Interviewer: The target is a cupin from Micrococcales, with this sequence: MGATLPISETQIENGTFRVTRWELEPGDTIPAHVHEHEYVVVPLTEGTLWATATDGTETAVELSIGISYARPAGASRTVENRGTAWIMFVEIETLS

The starting minibinder is: NPRFAGFDHNDPLFRRLMGLLRRLLAQAAGGSVDDALAKEMGEAFAAYAKKHKDAQQFYYALQYQMREGMEYPQRRFIKRKMTEAVLAQ

Computed backbone of the complex, before any changes:
């Protein structure tokens, strides 16, 4: 029932980009945080991420292997794996 | 163990966590993990994370080592205690 923190690995951080690989086991939740700049998500698995905004609004984000998408800088949200399989993806954040 | 070679082995919190890891792995091999010991692990890791920049790498190494020595339910229980302790800070 209680949330668990995912494993993350910062692969690159060079003043321009931060590249982080995320591994979410069933029940793992990325705590709410704010991306100060636009970022890209590159899925490494299939799966559904459940994002919850601070007002409680929930959004399902369907991941398909290799189908990347960008997200704007913005609002804090949690991201949870509610399924039964691992979810993995890479985040590429701009730092300037 | 090469998984932990990059950490400061003289650091008291590192040494405490490695000792707790050894005890948890021994309990898991015996069939059950003590709640109090898992809670100690969480508290020690939270203290480490507050103090050290390499906490992300250490968490990764700890989770991988436990994955080799524990079944998922036991490992997830410990993972939850570590998460609770970090978030309580």
């Amino acid at each position: 029932m209680g949330a668990t923190l995912p494993i993350s690995e910062t692969q690159i951080e060079n003043g321009t980009f931060r590249v982080t690989r995320w591994e979410l086991e069933p029940g793992d939740t990325i705590p709410a945080h704010v991306h100060e700049h636009e970022y890209v998500v590159v899925p490494l698995t299939e799966g559904t991420l459940w994002a919850t905004a601070t007002d409680g609004t929930e959004t399902a984000v369907e991941l398909s292997i290799g189908i990347s998408y960008a997200r704007p800088a913005g609002a804090s949200r949690t991201v949870e794996n509610r399924g039964t399989a691992w979810i993995m993806f890479v985040e590429i954040e701009t730092l300037s | 163990n090469p998984r932990f070679a990059g950490f400061d082995h003289n650091d008291p919190l590192f040494r405490r966590l490695m000792g707790l890891l050894r005890r948890l792995l021994a309990q898991a091999a015996g069939g059950s993990v003590d709640d109090a010991l898992a809670k100690e692990m969480g508290e020690a890791f939270a203290a480490y994370a507050k103090k050290h920049k390499d906490a992300q790498q250490f968490y990764y190494a700890l989770q991988y080592q436990m994955r080799e020595g524990m079944e998922y339910p036991q490992r997830r229980f410990i993972k939850r205690k570590m998460t609770e302790a970090v978030l309580a800070q």

Designer: All structures and binding outcomes here are predicted from modelled complexes, not measured.

Interviewer: The first mutant changes the binder from R to L at position 80 and L to I at position 87. What happens?

Designer: R80 rests against target G2 and T4, while L87 grazes target P31. Predicted binding is weaker, and no reliable bound arrangement emerges. Losing the arginine's packing may matter, but the two effects cannot be separated.

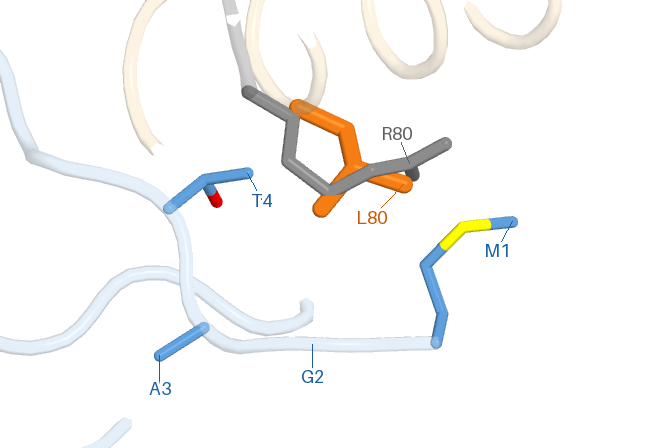
R to L at binder position 80, with the old side chain gray, the new one orange, and target M1, G2, A3 and T4 blue. The close-ups each come from a single predicted structure, whose polar contacts are dashed; some don't hold up in repeat predictions, and the text doesn't count them.

Interviewer: What about R to Y at position 75?

Designer: R75 forms a salt bridge with target E25. The replacement is predicted to be tolerated, without a gain, so the starting design remains the template, our best so far. Tyrosine lies against E25 and hydrogen-bonds to it, apparently substituting for the charge pair.

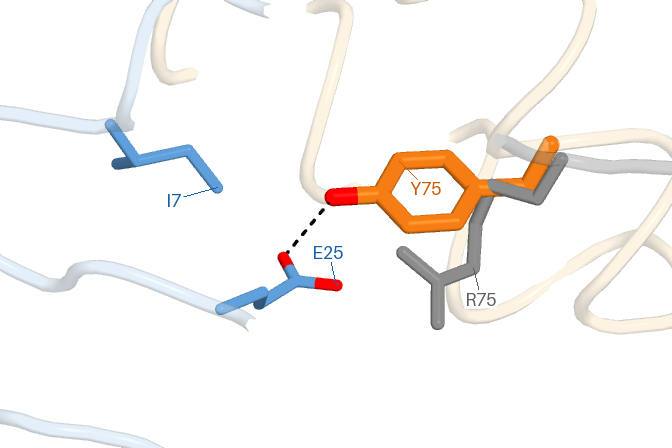
R to Y at position 75, with target I7 and E25.

Interviewer: And Y to A at position 72, with T to K at position 83?

Designer: Y72 touches target E25 and hydrogen-bonds to the backbone of target P26. T83 sits against target T4 and L5, hydrogen-bonding to the L5 backbone. The predicted effect is negative, leaving the binder's placement uncertain. Lysine may fit poorly in threonine's space, though either replacement could be responsible.

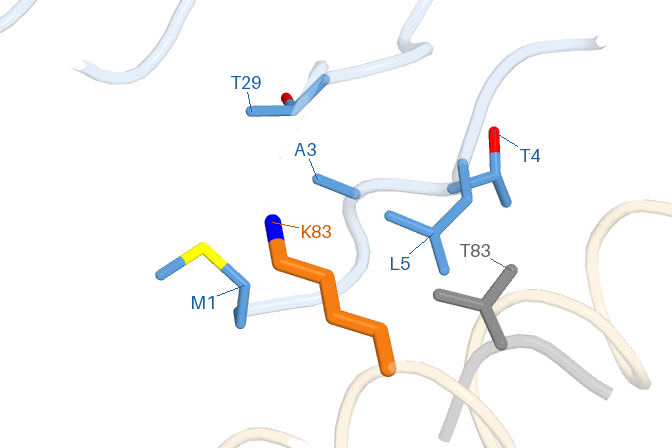
T to K at position 83, with target A3, T4 and L5.

Interviewer: How does K to N at position 79 fare?

Designer: K79 contacts target T4 and forms salt bridges with target E25 and D28. Predicted binding is about the same, and the template keeps lysine. Asparagine still touches T4, and binder Q56 gains a hydrogen bond to the target S8 backbone. Those salt bridges seem dispensable here.

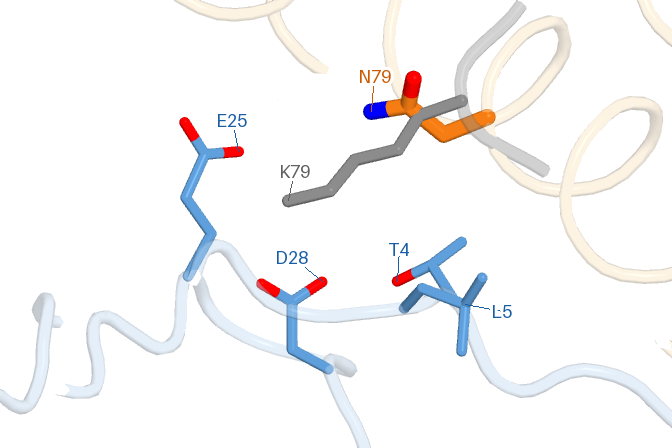
K to N at position 79, with target T4, E25 and D28.

Interviewer: And K to Y at position 79?

Designer: Starting from the same lysine contacts, the modelled interaction gets weaker, with no dependable pose. Since asparagine also removes the charge, the ring's bulk is the likelier problem.

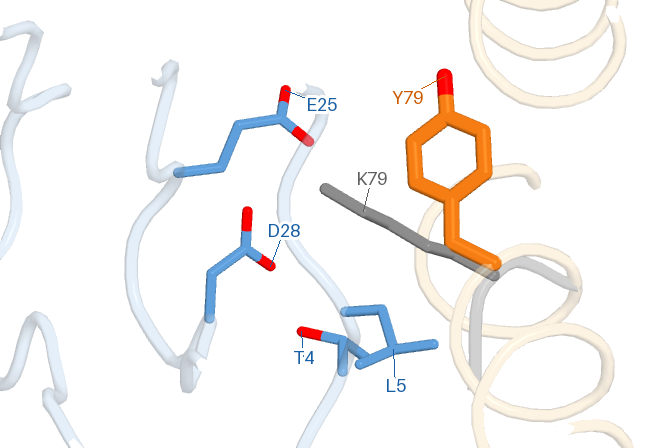
K to Y at position 79, overlaid on the template's pose, with target T4, E25 and D28.

Interviewer: What does Q to V at position 63 do?

Designer: Q63, in binder helix 3, leans on I7 in a target strand. Predicted binding is stronger, and this mutant becomes the template. Valine touches the same isoleucine, and a compact hydrocarbon probably suits that nonpolar partner better than a polar amide does.

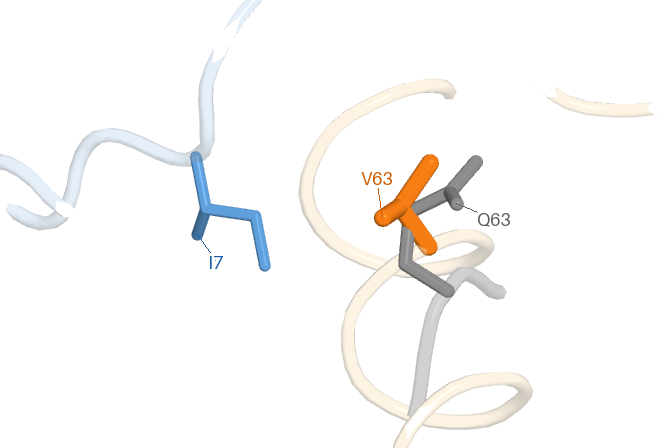
Q to V at position 63, with target I7.

Interviewer: What about R to N at position 76?

Designer: In this template, R76 hydrogen-bonds to target T4. The predicted effect is neutral, so arginine stays. Asparagine only brushes T4, but binder R80 gains packing there, which may compensate.

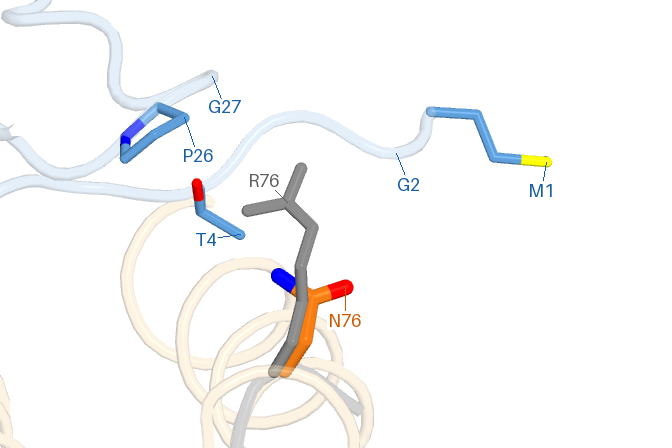
R to N at position 76, with target G2, T4, P26 and G27.

Interviewer: And R to A at position 75?

Designer: R75 still pairs with target E25. This replacement is predicted to be very damaging, and no convincing complex results. Given the earlier tolerance of tyrosine, the position seems to need a side chain that reaches and bonds to E25, which alanine cannot do.

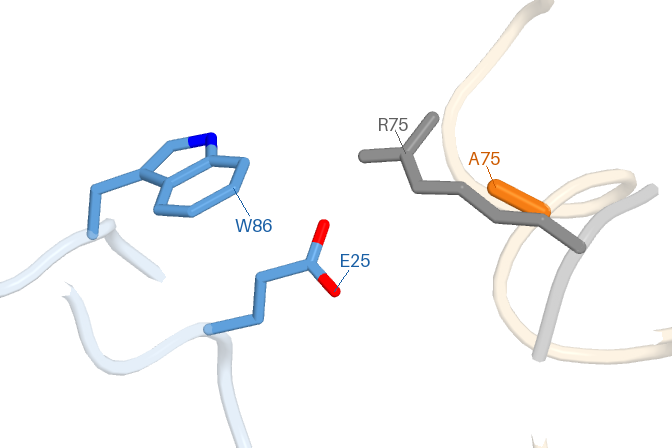
R to A at position 75, overlaid on the template's pose, with target E25 and W86.

Interviewer: What happens with Y to V at position 59?

Designer: Y59 lies against target L5 and hydrogen-bonds to its backbone. Predicted binding is much weaker. The new contacts are uncertain, but valine lacks both the reach and the hydroxyl that probably anchor this stretch of the target.

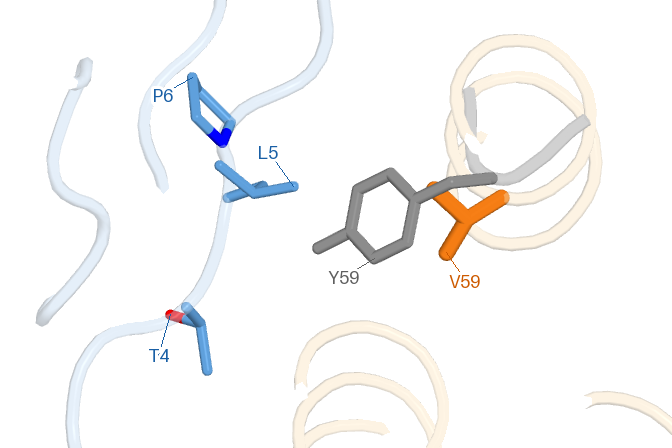
Y to V at position 59, with target T4, L5 and P6.

Interviewer: How about R to G at position 3, together with K to N at position 79?

Designer: R3, in a binder loop, has no lasting target contact, while K79 engages target T4, E25 and D28. The modelled interaction gets far weaker, with no trustworthy placement. The contacts don't explain this, since N79 alone is tolerated in the starting design. Glycine might loosen the binder, or N79 might behave differently in this template.

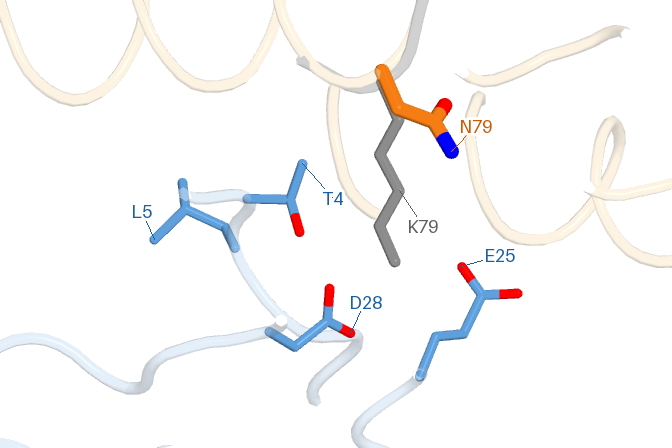
K to N at position 79, overlaid on the template's pose, with target T4, E25 and D28.

Interviewer: And L to H at position 87?

Designer: L87 makes only glancing contact with target L5. The predicted effect is strongly negative, and the binding geometry is unresolved. So slight a contact hardly accounts for that. Perhaps the nonpolar leucine supports the binder's own packing.

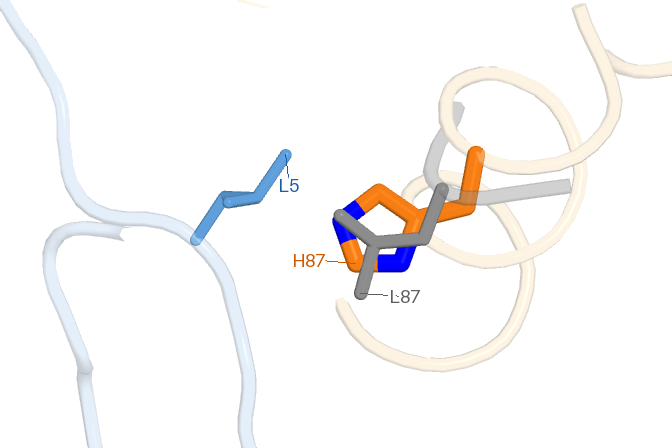
L to H at position 87, with target L5.

Interviewer: What about T to L at position 83?

Designer: T83 nestles against target T4 and L5 and bonds to the L5 backbone. Predicted binding is far weaker, without a reliable pose. Leucine is larger and its side chain cannot hydrogen-bond, so it may both crowd the target loop and leave its backbone unpartnered.

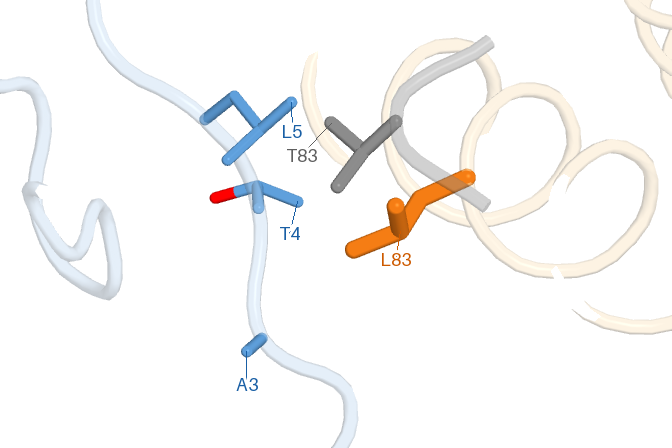
T to L at position 83, with target A3, T4 and L5.

Interviewer: Take Y to R at position 60, with Y to V at position 64. What follows?

Designer: Both tyrosines touch target I7, and Y60 also meets target S8. The modelled interaction gets much stronger, making this the new template. R60 lies along target I7 and E9 and forms a salt bridge with target E23, despite the like charge of target R21 nearby. V64 scarcely reaches I7. Elsewhere, binder Q56 gains a hydrogen bond to S8, and binder Y59 gains contact with I7. Arginine plausibly suits this acidic patch, but this mutant alone cannot assign the credit.

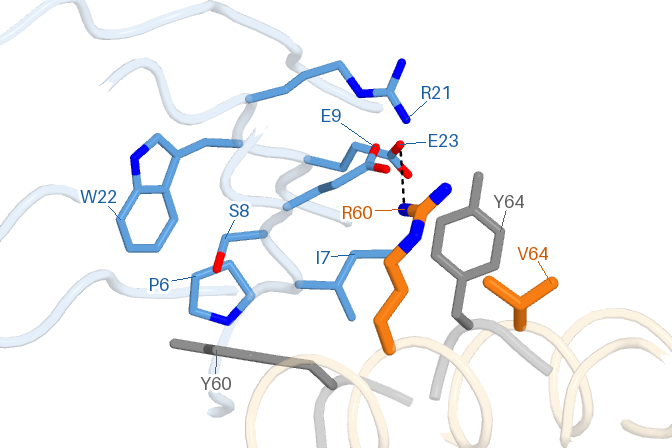
Y to R at position 60 and Y to V at position 64, with target I7, S8, E9, R21 and E23.

Interviewer: How does R to H at position 75 fare?

Designer: R75 again has its salt bridge to target E25. The replacement is predicted to be damaging. Histidine only skims E25, and binder Y72 loses its hold on target P26. Shorter than arginine or tyrosine, histidine probably cannot engage the glutamate properly.

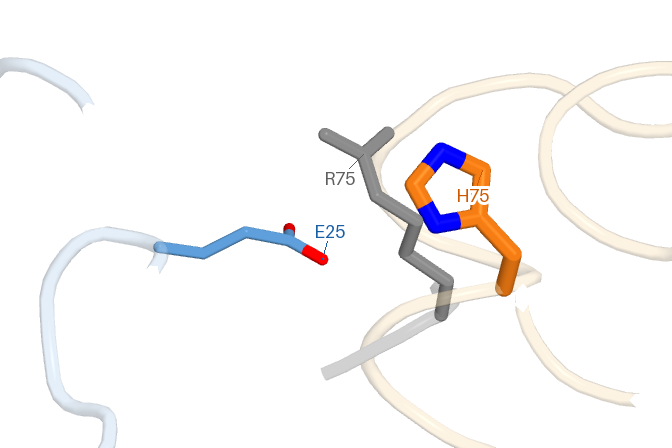
R to H at position 75, with target E25.

Interviewer: And Y to S at position 59?

Designer: Y59 now contacts target L5 and I7 while bonding to the L5 backbone. Much weaker binding is predicted, with no settled arrangement. Serine has a hydroxyl too, which suggests that the ring is needed to position that group and supply packing.

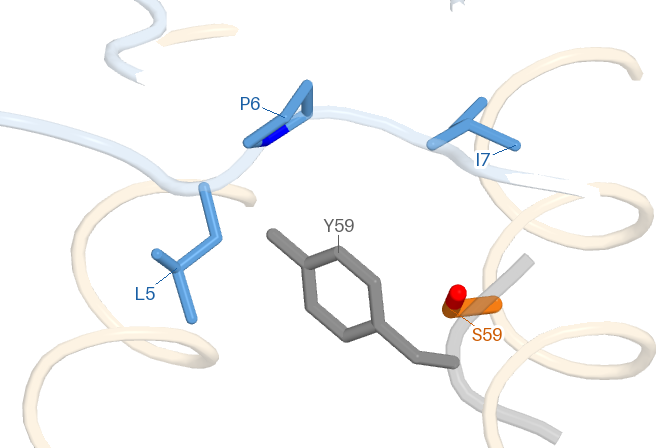
Y to S at position 59, with target L5, P6 and I7.

Interviewer: What about Y to A at position 72 by itself?

Designer: Y72 rests on target P26 and hydrogen-bonds to its backbone. Predicted binding is essentially unchanged, and the template keeps tyrosine. Alanine makes no persistent target contact, so these interactions appear optional. That points toward K83 as the trouble in the earlier pair, although the template differs.

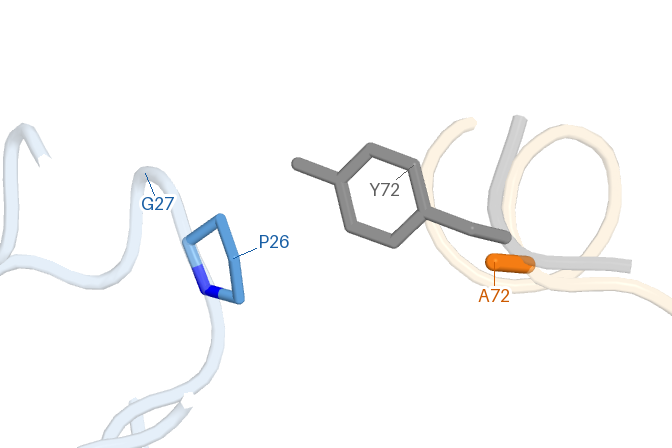
Y to A at position 72, with target P26 and G27.

Interviewer: And Y to M at position 59, with R to P at position 80?

Designer: Y59 holds target L5 and I7, and R80 lies against target G2 and T4. The pair is predicted to be severely damaging and gives no credible pose. Methionine lacks tyrosine's hydroxyl, and proline may distort binder helix 4. Either could explain the loss.

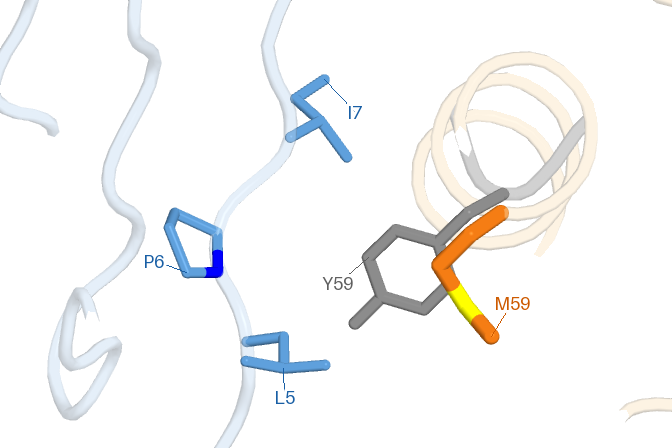
Y to M at position 59, overlaid on the template's pose, with target L5, P6 and I7.

Interviewer: What does V to Y at position 64 do?

Designer: V64 has only marginal contact with target I7. Restoring tyrosine is predicted to be advantageous, and it joins the template. It packs against I7 and hydrogen-bonds to target E23, while binder Q56 gains contacts with target E9 and T10. These gains apparently outweigh binder R67 losing its salt bridges to target E23 and E25. With tyrosine back, the earlier large improvement can be traced to R60.

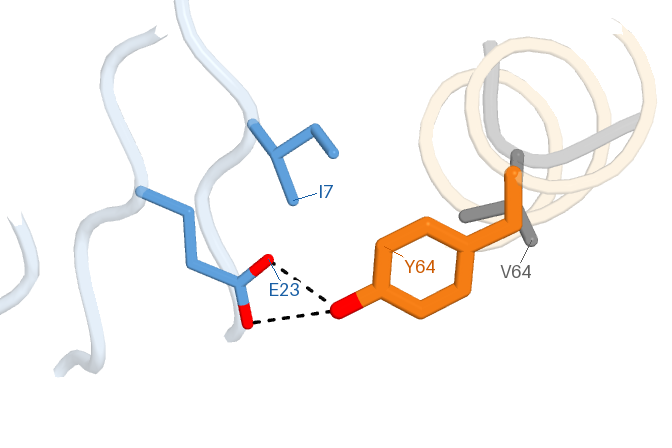
V to Y at position 64, with target I7 and E23.

Interviewer: How about T to N at position 83?

Designer: T83 still packs against target T4 and L5, with its hydrogen bond to the L5 backbone. The predicted effect is negative. Asparagine touches L5 but bonds to the backbone of target A3 instead, and binder Y59 loses contact with target I7. Polarity alone seems insufficient without threonine's shape.

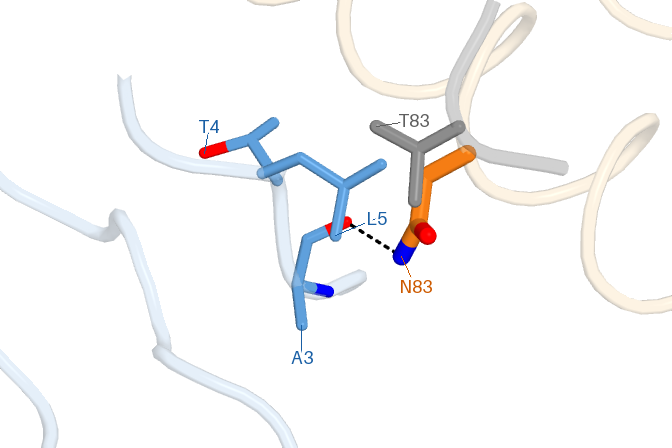
T to N at position 83, with target A3, T4 and L5.

Interviewer: Which design comes out best overall?

Designer: The one carrying Y to R at position 60 and Q to V at position 63. Its predicted binding is much stronger than the starting design's, and its interface is modelled with confidence.

Its sequence is: NPRFAGFDHNDPLFRRLMGLLRRLLAQAAGGSVDDALAKEMGEAFAAYAKKHKDAQQFYRALVYQMREGMEYPQRRFIKRKMTEAVLAQ

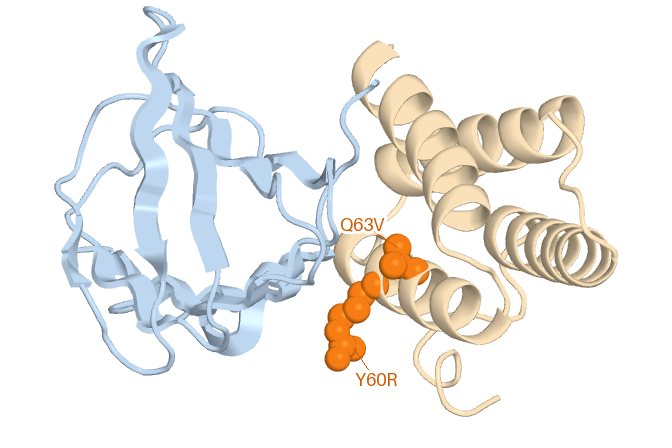
The final complex, with the target pale blue, the binder pale orange, and the side chains that differ from the start as orange spheres.

Interviewer: What does this target want from a binder?

Designer: The predictions favor nonpolar packing around target I7, with polar partners for the neighboring glutamates. On binder helix 3, that means valine at 63, tyrosine at 64 reaching target E23, and arginine at 60, whose salt bridge in the final complex is with target E9.

They also favor holding the target L5 backbone through binder Y59 and T83, where every mutant tried has weaker predicted binding. Binder position 75 needs a long side chain that bonds to target E25, such as arginine or tyrosine.

There is more freedom at binder positions 72, 76 and 79, where alanine, asparagine and asparagine, respectively, are tolerated singly in the templates tested. The predictions argue against shortening 59 or 75, enlarging 83, or placing tyrosine at 79 or histidine at 87. Glycine at 3 and proline at 80 are also suspect, though each appears only alongside another replacement.